# Fitting a minibinder to the strands and loops of a nitroreductase domain

One phenylalanine stands out on this target, a nitroreductase domain-containing protein from Phascolarctobacterium. It rises from a strand, and our 87-residue helical minibinder gathers side chains around its ring. Every structure and binding effect described here is a computational prediction, not a measurement.

Target sequence: MNGQEYLQQLEQRLAHYYDKKPLPKAPAFVLAAELNAADEGYFIVPSLKTYSVQHNEYLYAAHFDKKLTADMASPYLQFTKDAMAALKTTTEHMSSVYALVLICEQGVEEKAIADLQKLRQHKDYCFTLKGWSDLALYLVDIPAQKLYCNKAGVKEKAIFEFAKA

Starting binder: GEEAKLELLALAARYVKYIARSEKEAKEAFTKFFKAYAKVNGLEFTPEEIKYLVKEGLQFLEDNFPGFLDNIGRYGDEFFRRRRRRR

Predicted starting complex, target first:
């Protein structure tokens, strides 16, 4: 499966639950999408009190024609760091995930895999009172047909796996 | 007061309900939340006050969601799993 076929498959998986969004002006992305999930209810015991919690996923995908190095990934990591810093949260905000998907047509440099799998990007909002966000980084190695991710990416890894029956 | 305590417990419980996967994790999550709450509001909770609030938070979750303590992690798993069904 080449990078274009992988991107098409990813877009098909996202189409039912994510909204496509305009691409940022920089750096160069091929897909931007957003999922907003909420749960609501009430506490029964003293007086009736409603509650709401929100979880958001902000997905950005990029495609590289050359073997990915850490330097090539850096502007994309900085973009997500800036987006996390700019996120406006309310008391209903529980969590957000920034999913950065790097589709690597010529694979990923071995040192970059090692460094990027250890990457942690986490932000608490109002000391956790308005939730938090994490960076989930996905390296799609086309020649190897293999997905690498950081720790935060493990929970949702199945969305980004290569096609499998 | 009692109303203020219940508002604090409700605020913490809505997050802990979805993120904890064990009683140990629920206690840790409540502890982190109450310490953060105190810091933002210029308060200090003693370790004993934190333990009390954590115990009350667990009971609050059980009162509002019967069976929570026997099935910790269920609500988070169901909420987050629903996003992945179209894989």
């Amino acid at each position: 499966m080449n990078g274009q076929e992988y991107l098409q498959q990813l877009e098909q998986r996202l189409a039912h639950y994510y909204d496509k969004k305009p691409l940022p002006k920089a750096p160069a992305f091929v897909l931007a999408a957003e999922l907003n999930a909420a749960d609501e209810g009430y506490f029964i015991v003293p007086s009736l009190k409603t509650y709401s919690v929100q979880h958001n996923e902000y997905l950005y995908a990029a495609h590289f024609d050359k073997k990915l190095t850490a330097d090539m990934a850096s502007p994309y990591l900085q973009f997500t760091k800036d987006a996390m810093a700019a996120l406006k949260t309310t008391t209903e905000h529980m969590s957000s995930v920034y999913a950065l998907v790097l589709i690597c047509e010529q694979g990923v440099e071995e040192k970059a895999i090692a460094d990027l799998q250890k990457l942690r990007q986490h932000k608490d909002y109002c000391f956790t009172l308005k939730g938090w966000s994490d960076l989930a980084l996905y390296l799609v190695d086309i020649p190897a047909q293999k997905l690498y991710c950081n720790k935060a990416g493990v929970k949702e890894k199945a969305i980004f796996e290569f096609a499998k029956a | 007061g009692e109303e203020a305590k219940l508002e604090l417990l409700a605020l913490a419980a809505r997050y802990v309900k979805y993120i904890a996967r064990s009683e140990k994790e629920a206690k840790e999550a409540f502890t982190k939340f109450f310490k953060a709450y105190a810091k933002v509001n210029g308060l200090e909770f003693t370790p004993e006050e934190i333990k009390y609030l954590v115990k009350e938070g667990l009971q609050f979750l059980e009162d509002n969601f019967p069976g929570f303590l026997d099935n910790i992690g269920r609500y988070g798993d169901e909420f987050f799993r629903r996003r992945r069904r179209r894989r």

Each variant is compared with the baseline, the best design so far.

## 1. Is the F79->R variant predicted to bind more tightly than the baseline?

No, less tightly. On binder helix 4, F79 rests against target A37, A38, D39, H55 and M94. With arginine, the binder cannot be placed reliably, suggesting that a flexible, charged chain is a poor substitute for the ring. The baseline stands.

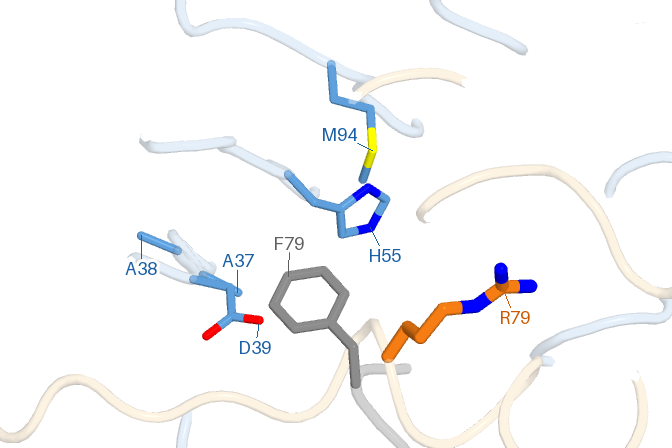
F79->R overlaid on the earlier pose, with the old side chain gray, the new one orange, and target A37, A38, D39, H55 and M94 blue. Each close-up shows one of several predicted models, with close polar atoms joined by dashes; a bond that most other predictions lack is treated as absent in the text.

## 2. Is this binder improved by L6->M + R14->H + N64->F?

It appears not; predicted binding worsens sharply. On binder helix 1, L6 touches target P46, while R14 lies against target Y51 and V53 and hydrogen-bonds to the backbone of S52 and T91. Binder N64, on helix 3, meets target F43 and bonds to the I44 backbone, which a phenylalanine side chain cannot do. The variant's placement is uncertain, and no single mutation can be blamed.

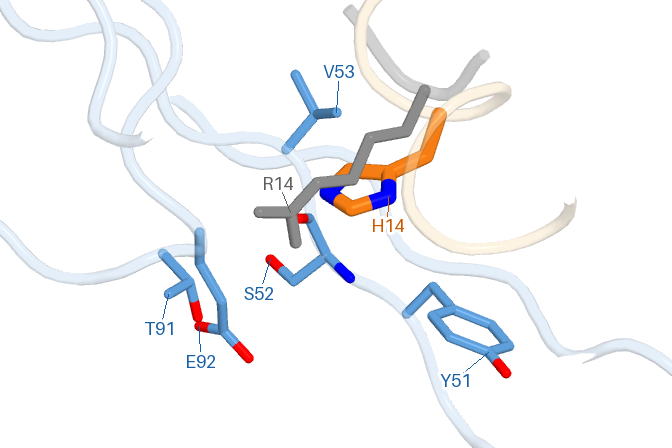
R14->H beside target Y51, S52, V53 and T91.

## 3. Is Y15->K + K39->E + R86->P enhancing, neutral or detrimental for predicted affinity?

Enhancing, and this becomes the baseline. On binder helix 1, K15 gives up tyrosine's packing but keeps its hydrogen bonds to the backbone of target T91, H93 and L129, whose carbonyls plausibly suit an ammonium group. Binder E39, on helix 2, still leans on target F127, while P86 in the tail only grazes target H16 and Y17. Their separate contributions are unresolved here.

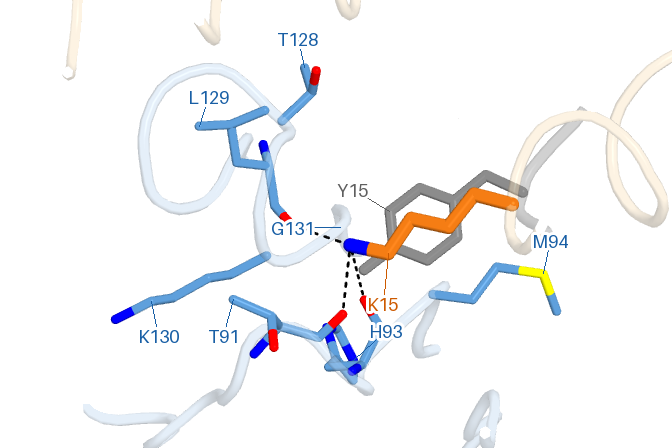
Y15->K among target T91, H93, M94 and L129.

## 4. Does R14->K + N64->Q + F80->E undermine the baseline's predicted binding?

No, it builds on it, and all three mutations carry forward. Binder K14 drops arginine's hydrogen bonds to target T91 and lies along F43, Y51 and V53. Binder Q64 preserves the amide bonding to the target I44 backbone. On helix 4, binder E80 trades packing against target H55 and M94 for a salt bridge with K155. That pairing may help, although binder R83 loses its bridges to target E57 and E156.

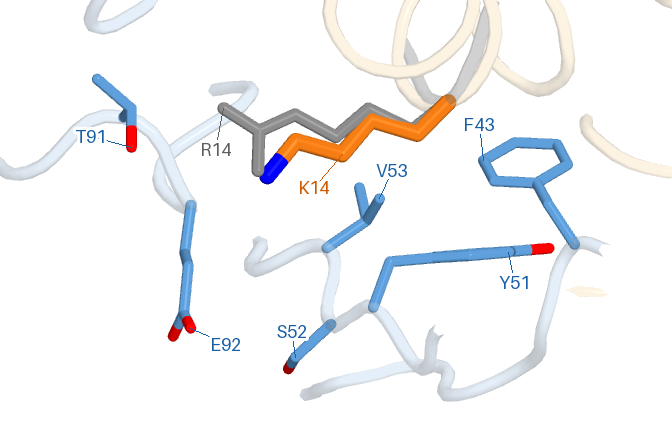
R14->K beside target F43, Y51, V53 and T91.

## 5. Is the E39->K variant expected to bind more tightly?

No, about as tightly, so E39 stays. Either binder side chain rests on target F127, suggesting that the carbon stem matters more than the charge. Elsewhere, binder Y18 loses a hydrogen bond to target Y51 without evident cost.

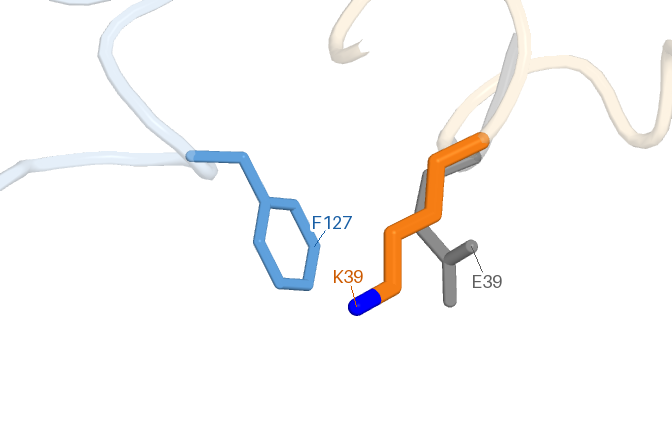
E39->K next to target F127.

## 6. Does A13->K + R83->I + R85->I improve the binder?

It appears not; computed binding is far worse. In the baseline, binder A13 on helix 1 sits against target F43, binder R83 on helix 4 meets target A37 and H55, and the tail's R85 brushes target H16 and Y17. Lysine might crowd target F43, but with three mutations and no dependable structure, that is a guess.

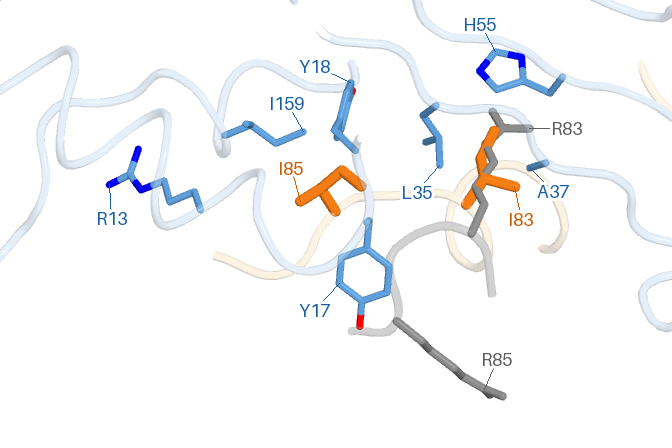
R83->I and R85->I near target Y17, L35, A37 and H55.

## 7. Is the predicted effect of K17->V + F79->R + P86->R enhancing, neutral or detrimental?

Strongly detrimental, with no convincing docked arrangement. Valine cannot make the hydrogen bond from binder K17, on helix 1, to target Y51. F79->R has already hurt on its own, and P86->R restores the original tail residue. The first two are plausible causes, though this variant isolates neither.

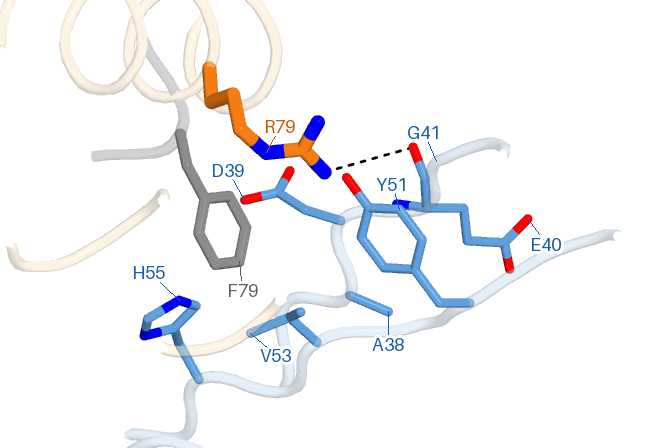
F79->R near target A38, D39, V53 and H55.

## 8. Does K17->E undermine what the baseline does well?

Yes, predicted binding falls steeply, and the binder's position becomes uncertain. Binder K17 hydrogen-bonds to target Y51. Glutamate is shorter, oppositely charged and unable to donate that bond, so reach, charge or both may matter.

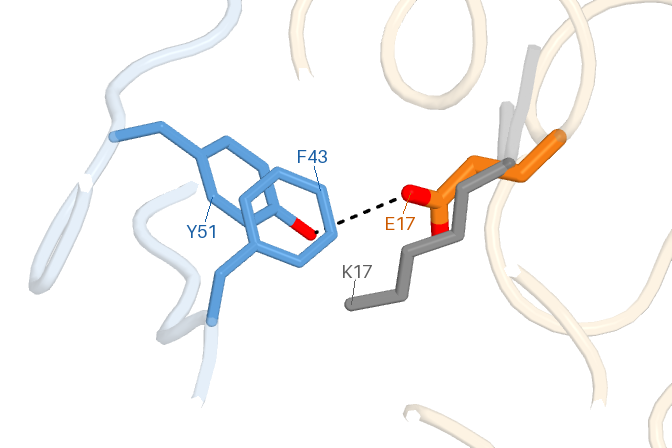
K17->E beside target F43 and Y51.

## 9. Is the E7->L + K32->L + E80->L variant modelled to bind more tightly?

No, much less tightly. On binder helix 1, L7 gains packing against target K49, but on helix 2, L32 nearly loses touch with target T128. Binder L80 forfeits the salt bridge to target K155, and binder R83 slips off target H55. Leucine seems poorly matched to these polar surroundings, though the individual costs are unknown.

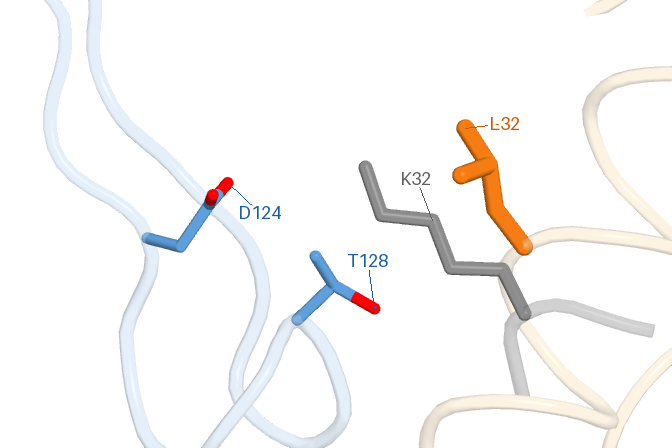
K32->L near target D124 and T128.

## 10. Is this binder improved by R85->K?

It appears not; predicted binding hardly changes, and R85 stays. Both positive side chains in the binder's tail merely skim target H16 and Y17. Binder K14 also loses contact with target V53, apparently harmlessly.

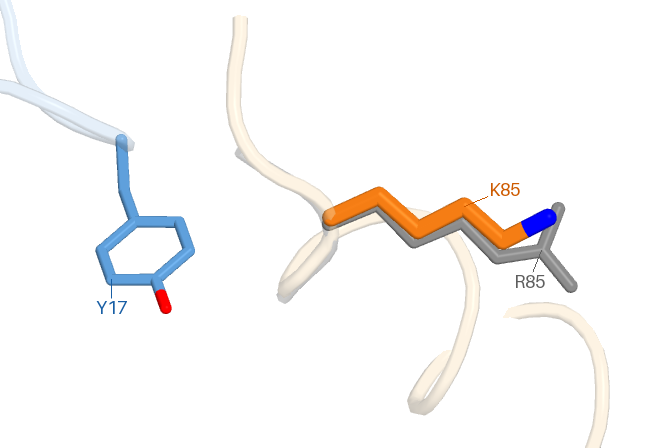
R85->K next to target Y17.

## 11. Is F79->L enhancing, neutral or detrimental for computed affinity?

Severely detrimental. Binder F79 spans target A37, A38, D39, H55 and M94, and with leucine no trustworthy complex emerges. Since arginine also fares badly, this patch probably favors a broad, flat ring over hydrophobicity alone.

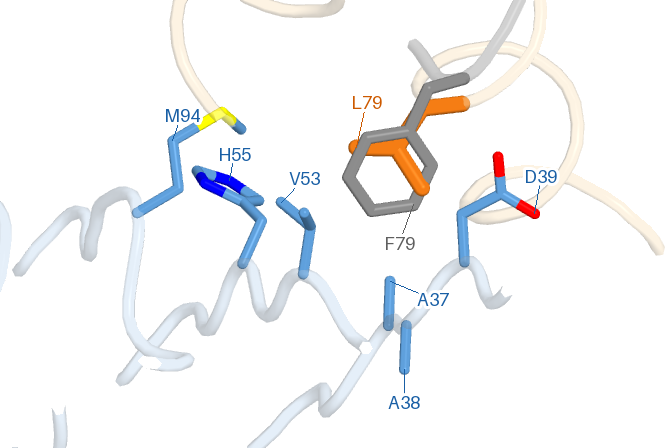
F79->L among target A37, A38, D39, H55 and M94.

## 12. Does F33->N undermine the baseline's predicted binding?

No, it keeps pace, though it is not adopted. On binder helix 2, F33 presses against target L129, which the smaller, polar asparagine scarcely reaches. This ring appears dispensable.

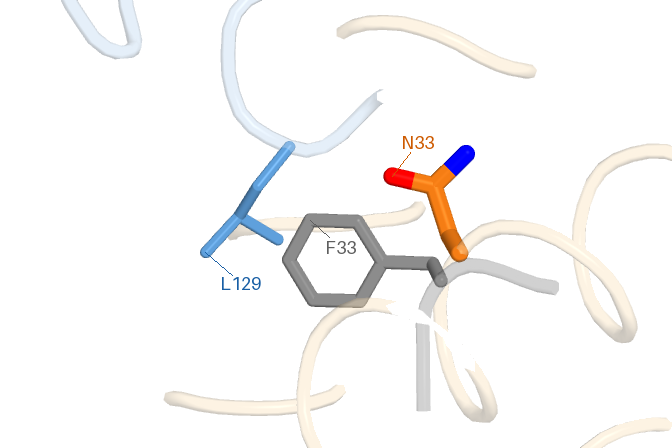
F33->N beside target L129.

## 13. Is the L6->M + I19->M + F65->T variant predicted to bind more tightly?

No, less tightly. On binder helix 1, M6 keeps the contact with target V45, and M19 those with target M94 and W132. In a binder loop, however, T65 retains little of phenylalanine's contact with target F43. Binder Y18 also loses its hold on target Y51 and M94. These losses may outweigh new packing between binder Q64 and target I44.

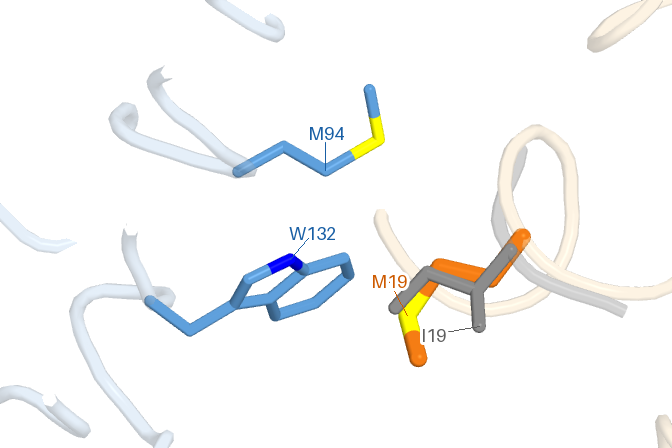
I19->M beside target M94 and W132.

## 14. Does F33->L improve the binder?

It appears so; predicted binding strengthens, and L33 joins the baseline. Where phenylalanine sits against target L129, leucine only brushes T128 and L129. This agrees with the ring being dispensable, but the contacts do not explain the gain.

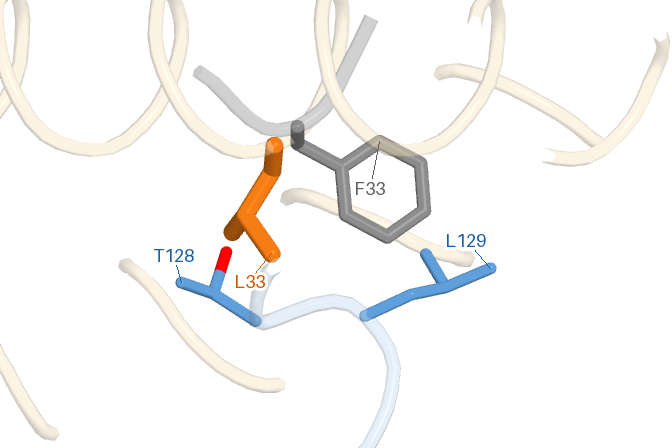
F33->L near target T128 and L129.

## 15. Is Y18->N + E39->L + Q64->F enhancing, neutral or detrimental for predicted affinity?

Highly detrimental, leaving no reliable binding geometry. On binder helix 1, Y18 hydrogen-bonds to target D39 and covers Y51, V53 and M94, a span asparagine is unlikely to match. Binder F64 again removes the amide that bonds to target I44, and binder L39 changes the side chain facing target F127. Any of these could contribute.

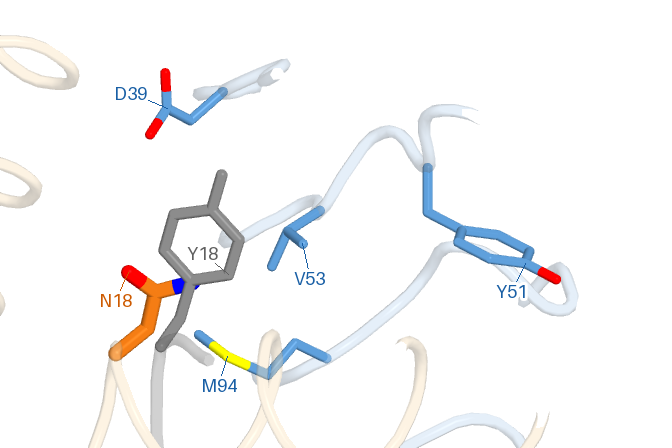
Y18->N among target D39, Y51, V53 and M94.

## 16. Does A10->S + L11->G + K14->M undermine the baseline?

Yes, modelled binding weakens. All three sit on binder helix 1. S10 keeps its contact with target F43 and adds a hydrogen bond to K49. Binder G11 loses leucine's light touch on target T91 and L129, while binder M14 holds target F43 and Y51 but loses V53. Glycine may also loosen the helix, though its effect is not isolated.

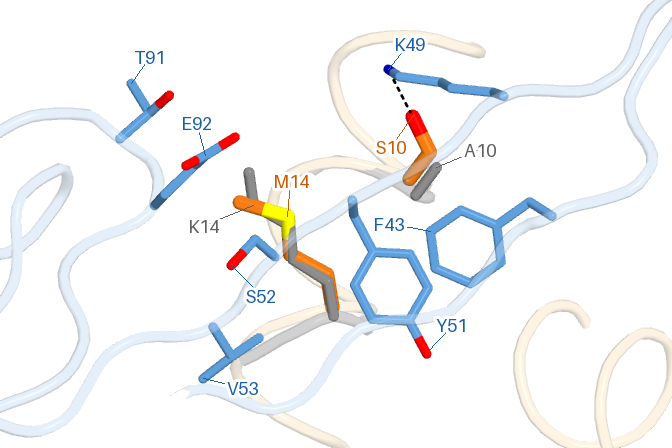
K14->M and A10->S near target F43, K49, Y51 and V53.

## What this target wants

The best design is variant 14, predicted to bind far better than the start. It carries R14->K + Y15->K + F33->L + K39->E + N64->Q + F80->E + R86->P.

Final binder: GEEAKLELLALAAKKVKYIARSEKEAKEAFTKLFKAYAEVNGLEFTPEEIKYLVKEGLQFLEDQFPGFLDNIGRYGDEFERRRRRPR

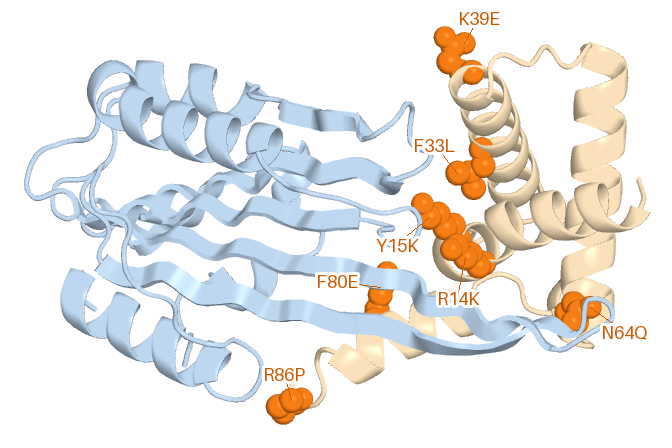
The final complex, with the target pale blue, the binder pale orange and side chains that differ from the start as orange spheres.

The predictions most clearly favor an aromatic ring at binder position 79, over target A37 to D39, and lysine at 17, reaching target Y51. Leucine is the best residue tried at binder position 33, while 39 accepts glutamate or lysine and 85 accepts arginine or lysine.

With less direct evidence, they favor enclosing target F43 with binder A10, F60, F65 and the stem of K14, and laying binder Y18 across target D39, Y51, V53 and M94. Polar partners complete the interface: binder K15 for the target's loop backbone, an amide at 64 for target I44, and glutamate at 80 for target K155.

The predictions argue against arginine or leucine at binder position 79 and glutamate at 17. More tentatively, they discourage phenylalanine at 64, shrinking binder Y18 or F65, glycine within helix 1, and replacing several charged interface residues with hydrophobic ones.